A nanobody against a helix-turn-helix protein from Erysipelotrichales

A tyrosine stands on one helix of the target, offering a broad aromatic face amid mostly charged neighbours. The target is a helix-turn-helix domain containing protein from Erysipelotrichales, possibly a single domain of it, and the binder is a nanobody of 113 residues. None of these binders has been made or assayed, and all structures and binding effects are computed.

Target sequence: MSKTNKIKSLLALKGVKSVDYTYALGLSRPQALNTKYSRDAFSGDDLIRLAELTGTRLAFIDPRTREPLVLFEADDVKPKDTDD

Starting nanobody: EVQLVESGGGVVQPGGSLRLSCVASRILSRHSIMAWYRQTPGNQRDWLATIFPESGPAYADSVKGRFTVSRDNAKNTVYLQMNSLRPEDTALYYCRDILRGYWGQGTLVTVSS

Folding the sequences together gives this model.
């Protein structure tokens, strides 16, 4: 199963339409997200934004204990306020 | 530059209600995704609610049924209606513009008995 299929499944589970993920990524057109889907091309920042969007946390989980070892936060993606 | 200003915090008794406001310094795009978080001392900010342009509102389980997020684009404002408040809701409440990553200064809510 591709990253794209897992991302779409999470969006559906949480009731978030792909068009809102387009907006969360700062993409101007839905076609740009479709290109990322088609190429299965998602960065760590894309996944951190997905987690915020769906009310979840991106984490590395200990496979034995199932405890989170490292959690990512929304602020790990830098703000885009470099103007003014 | 977009500034977000939260207001409406205060001291209420358990079971009480408050309505928080978040006013943006510029017109929010109809495509803006806005969220509410809260933070207690020594902890990370906890996600509470998000209002999406197309998907509608979403809530953390801890506040579902008690909190309602809404927006008034004519007033450039996002609201958080908080009902049935509990002492564990005591926190500094932040509004966030998800795309730009901005936080407001926060508004303090204290639920004390």

Numbering runs sequentially along each chain and follows no antibody scheme. Substitutions are always in the binder, and target residues are identified as such. Each design is built on, and compared with, the working design, meaning the best so far.

With Ser55→Asp and Arg96→Trp, predicted binding weakens greatly, and no reliable pose emerges. Ser55, in CDR2, hydrogen-bonds to target Asp20 and the backbone of target Lys17, while Arg96, in CDR3, forms salt bridges with target Glu52 and Asp75. The pair puts an acid beside an acid and removes a complementary charge, and either could be responsible.

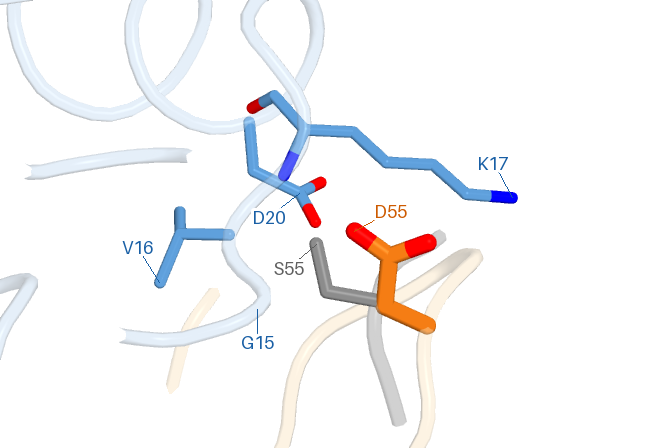
Ser55→Asp laid onto the earlier pose near target Lys17 and Asp20, with the old side chain gray, the new one orange and target residues blue. The close-ups each come from a single predicted structure, whose polar contacts are dashed; the text counts only contacts that most of the models share.

One would expect the design with Ile33→Asp and Ile98→Val to bind far more weakly than the working design. The model cannot place it confidently. Ile33, in CDR1, rests against target Tyr23, Ala24 and Leu53, and Ile98, in CDR3, against target Glu52. Burying a carboxylate on that nonpolar patch seems a likelier cause than shortening residue 98, though neither is isolated.

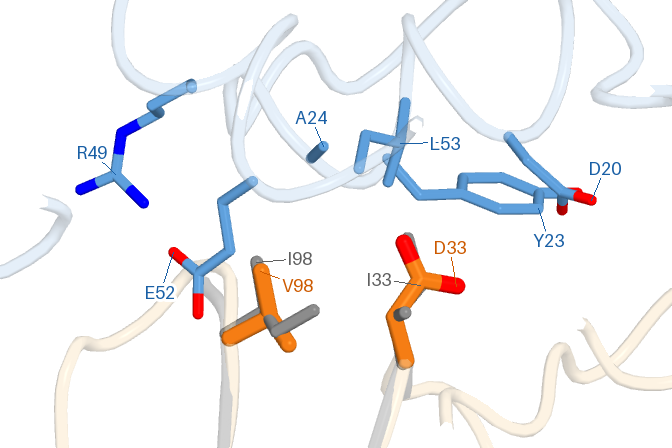
Ile33→Asp and Ile98→Val laid onto the earlier pose near target Tyr23, Ala24, Glu52 and Leu53.

If Ser55→Asp, Ile98→Tyr and Leu99→Tyr are tested together, they should come out far behind. In the working design, the backbone at CDR3 residues 98 and 99 hydrogen-bonds to target Arg49, and Leu99 lies on target Gly26. The rings might crowd this region, but the acid at 55 is also present, and no dependable pose is available to tell these effects apart.

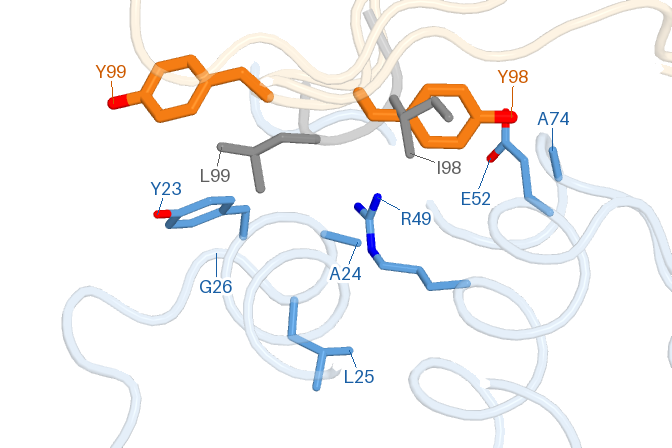
Leu99→Tyr and Ile98→Tyr laid onto the earlier pose near target Gly26, Arg49 and Glu52.

For Ser55→Asn alone, the computed strength of binding drops sharply, and the pose becomes uncertain. Asparagine is neutral and can donate hydrogen bonds, so charge repulsion cannot be the whole difficulty here. The niche between target Asp20 and the Lys17 backbone probably requires the short reach of a serine hydroxyl.

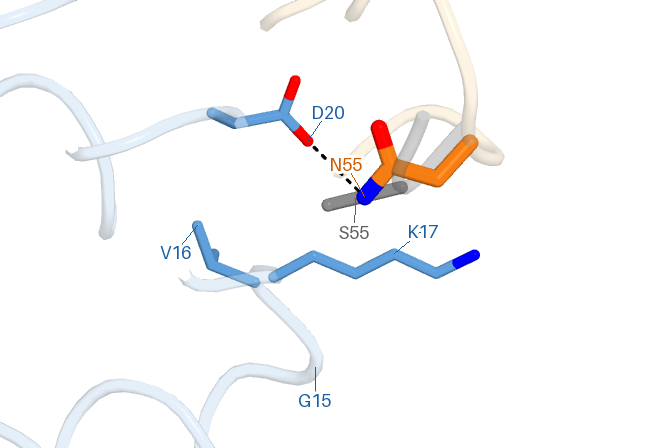
Ser55→Asn near target Val16, Lys17 and Asp20.

The Ile98→Tyr design is expected to bind about as tightly as the working design. Tyr98 keeps the backbone bond to target Arg49 and the packing on target Glu52, and extends to target Leu53. Meanwhile, binder Leu99 loses its bond to target Arg49, and framework Trp47 leaves target Gly55. Gains and losses may cancel, so the starting design stays in place.

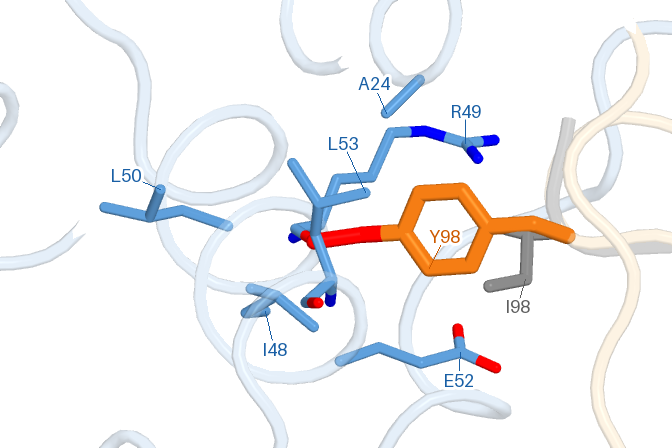
Ile98→Tyr near target Arg49, Glu52 and Leu53.

Tested together, Phe52→Thr and Tyr102→Phe should finish roughly level with the working design. In CDR2, Phe52 covers target Val16, Asp20 and Leu53, whereas threonine touches only Asp20 but adds a hydrogen bond to it. In CDR3, Tyr102 hydrogen-bonds to and leans on target Asp81, while phenylalanine makes no lasting contact. The new polar bond may offset the losses. Neither substitution is kept.

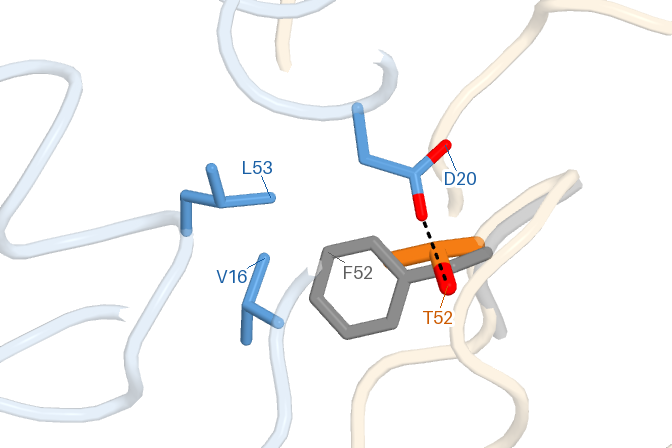
Phe52→Thr near target Val16, Asp20 and Leu53.

With Phe52→Tyr, Glu54→Ile and Tyr102→Phe, modelled binding falls steeply, leaving no trustworthy pose. Glu54, in CDR2, lies against target Val19 and Asp20 and bonds through its backbone to target Lys17 and Asp20. A β-branched residue could distort this turn, or the added hydroxyl at 52 could fit poorly. Phe102, tolerated in the preceding design, is less suspect.

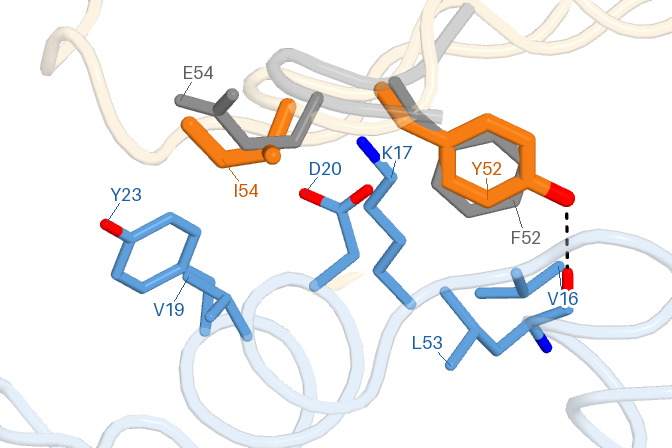
Glu54→Ile and Phe52→Tyr near target Val16, Val19, Asp20 and Leu53.

One would expect Glu54→Gly with Ile98→Ser to bind much more weakly. No convincing complex is found. The substitutions strip away side chains that cover target Val19 and Asp20 on one side and target Glu52 on the other. Glycine may also loosen the CDR2 turn, but the individual effects are unknown.

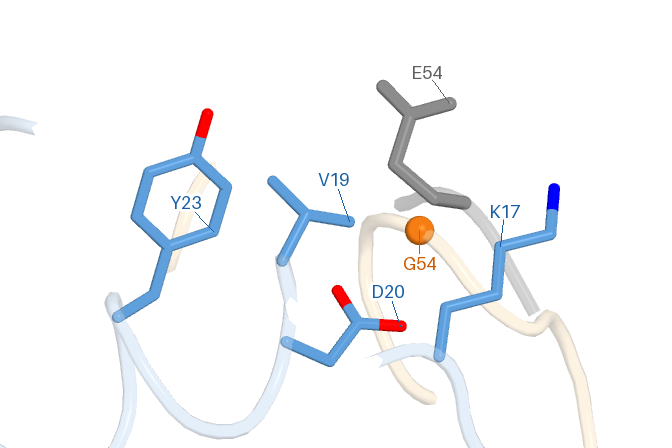
Glu54→Gly near target Lys17, Val19 and Asp20.

A design carrying Phe52→Gly, Ser55→Ile and Tyr102→Phe should fall well behind if tested. It has no settled pose. Glycine removes the ring over target Val16 and Leu53, and isoleucine cannot supply the hydroxyl that meets target Asp20. Given the result with Asn55, losing the serine may be enough.

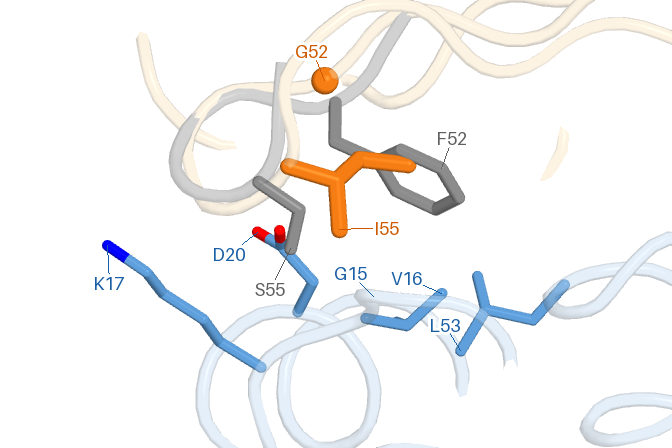
Ser55→Ile and Phe52→Gly laid onto the earlier pose near target Val16, Lys17, Asp20 and Leu53.

For Leu99→Asp, the predicted strength of binding grows. Leucine's contact with target Gly26 and its backbone bond to target Arg49 disappear, and aspartate only grazes target Tyr23, Ala24 and Lys80. Binder Ile98 also loses its bond to target Arg49, and some packing by binder Glu54 and Arg96 goes too. The contacts do not explain the gain. This becomes the working design.

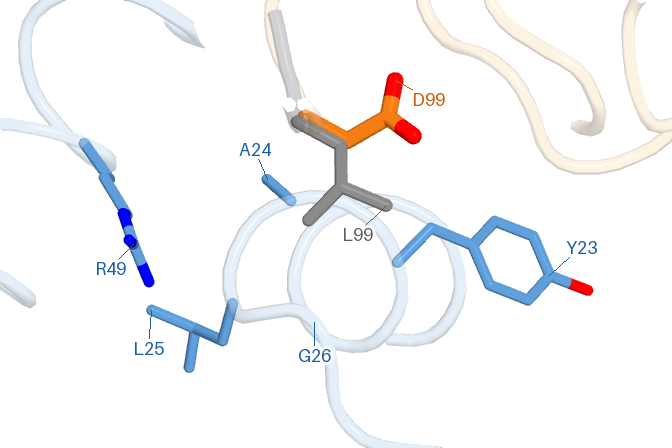
Leu99→Asp near target Tyr23, Ala24, Gly26 and Arg49.

One would expect Glu54→His with Ile98→Val to bind more tightly than this working design. His54 preserves the backbone bonds to target Lys17 and Asp20 and packs against Asp20 as well as target Val19. Val98 still rests on target Glu52, while binder Ile33 and Pro53 trade contact with target Tyr23 for Asp20. Removing a negative charge beside target Asp20 plausibly helps, although the credit belongs to the pair. Both are carried forward.

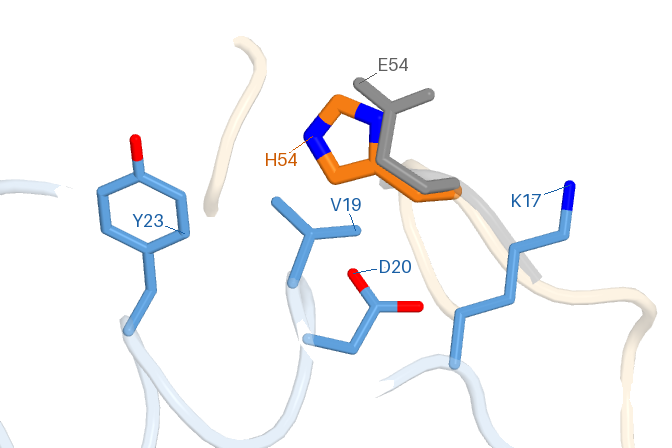
Glu54→His near target Lys17, Val19 and Asp20.

If His31→Tyr, Ile33→Trp and Arg96→His are tested, the design should trail by a wide margin. Its placement is unresolved. In CDR1, His31 lies on target Tyr23, and Ile33 fits against target Asp20, Ala24 and Leu53, where tryptophan may be too large. Histidine at 96, shorter than arginine and mostly neutral, is unlikely to maintain the salt bridges to target Glu52 and Asp75.

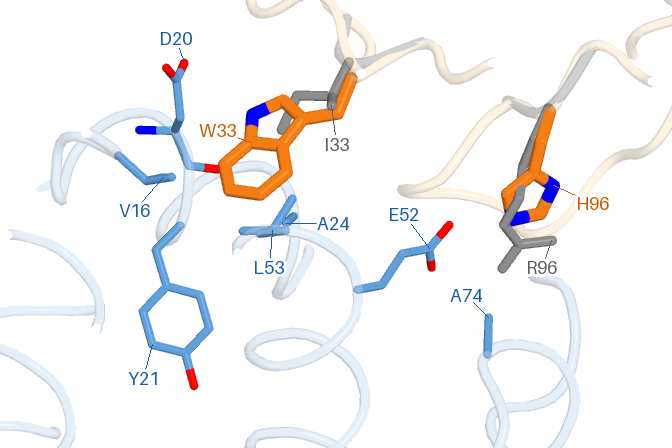
Ile33→Trp and Arg96→His laid onto the earlier pose near target Asp20, Ala24, Glu52 and Leu53.

With Arg30→Lys, Pro53→Ser and Asp99→Ile, computed binding strengthens. Residue 30, in CDR1, makes no persistent contact in either form, and Ser53, in CDR2, only brushes target Asp20, where proline packed. Ile99 settles on target Tyr23 and restores the backbone bond to target Arg49. This is the most visible gain and may outweigh losses such as the bond from binder His54 to target Lys17, but it is not isolated. All three substitutions enter the working design.

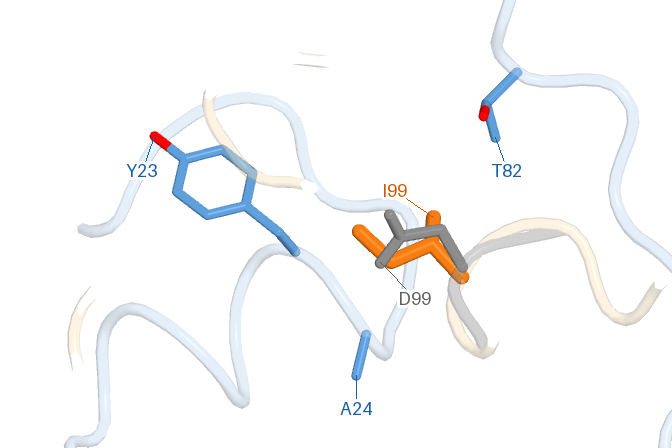
Asp99→Ile near target Tyr23 and Ala24.

The design with Ile33→Lys, Val98→Asp and Arg100→Glu is expected to bind far less tightly. The model finds no secure pose. Lysine brings a charge to the patch at target Ala24 and Leu53, and aspartate replaces a nonpolar contact with target Glu52. Arg100, in CDR3, pairs backbone to backbone with target Lys80, in a tail whose acids could repel glutamate. Any of these could contribute.

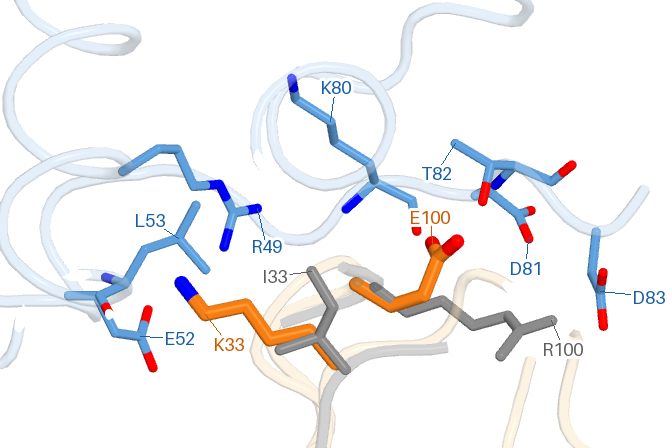
Arg100→Glu and Ile33→Lys laid onto the earlier pose near target Leu53, Lys80 and Asp81.

On testing, Ile33→Val with Arg96→Leu should land far behind the working design. Again the pose is unreliable. Valine only trims the side chain facing target Ala24 and Leu53, whereas leucine cannot form salt bridges with target Glu52 and Asp75. Arg96 sits near the like charge of target Arg49, yet its removal seems the more probable source of the loss.

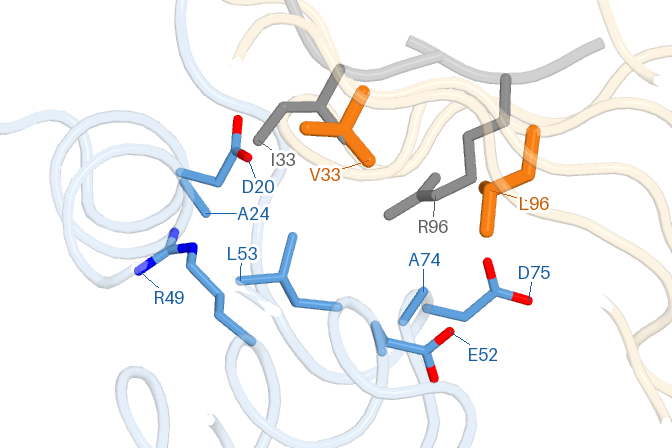
Ile33→Val and Arg96→Leu near target Ala24, Glu52, Leu53 and Asp75.

For Phe52→Leu, Ser53→Leu and Arg100→Gly, predicted binding shrinks greatly. Leu52 touches the same target residues as phenylalanine, and Leu53 of the binder gains a backbone bond to target Asp20 and contact with target Tyr23. However, Gly100 loses the backbone bond to target Lys80, binder Tyr102 leaves target Pro79, and binder Ile33 and His54 stop packing on target Asp20. A looser hold on the tail may matter, but these mixed changes hardly account for so large a drop.

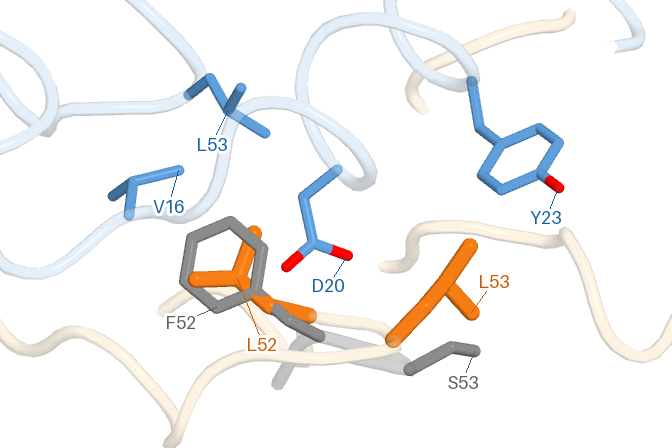
Phe52→Leu and Ser53→Leu near target Val16, Asp20, Tyr23 and Leu53.

One would expect Phe52→Asn, Ser53→Thr and Val98→Ala to give much weaker binding. Asn52 keeps contact with target Asp20 but abandons target Val16 and Leu53, without the hydrogen bond that threonine supplied earlier. Thr53, like serine, only skims target Asp20. Ala98 scarcely reaches target Glu52 and loses the backbone bond to target Arg49. Uncompensated loss of packing in both loops is a reasonable explanation.

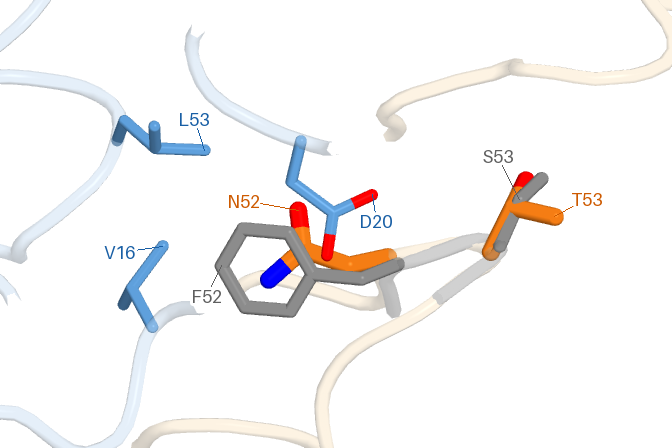
Phe52→Asn and Ser53→Thr near target Val16, Asp20 and Leu53.

The best design overall carries Arg30→Lys, Pro53→Ser, Glu54→His, Ile98→Val and Leu99→Ile. It is predicted to bind far better than the starting nanobody, with a confidently modelled interface.

Final nanobody: EVQLVESGGGVVQPGGSLRLSCVASRILSKHSIMAWYRQTPGNQRDWLATIFSHSGPAYADSVKGRFTVSRDNAKNTVYLQMNSLRPEDTALYYCRDVIRGYWGQGTLVTVSS

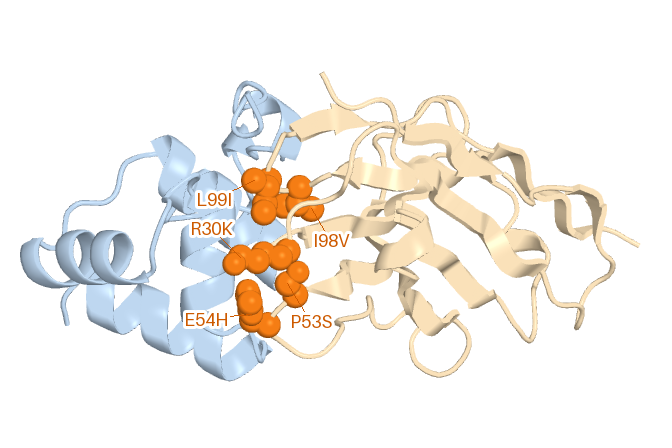
The whole final complex, with the target pale blue, the binder pale orange and side chains that differ from the start shown as orange spheres.

The predictions favor a binder that meets target Asp20 with a small hydroxyl at position 55, where even asparagine is poorly tolerated, and with histidine at 54. They favor isoleucine at 33 against target Ala24 and Leu53, and arginine at 96 bridging target Glu52 and Asp75, though those positions were changed only in combination. Framework Tyr37, Gln44, Arg45 and Trp103 add polar contacts to target Glu52, Glu73 and Asp75.

There is more latitude elsewhere. Position 52 suits phenylalanine, or a threonine that bonds to target Asp20. Position 98 accepts valine, isoleucine or tyrosine against target Glu52, and isoleucine at 99 joins binder His31 on target Tyr23, although aspartate there also improves on leucine. The predictions argue against replacing Ser55 and, less directly, against charge or great bulk at 33, loss of the positive charge at 96, and very small side chains at 52, 54 or 98.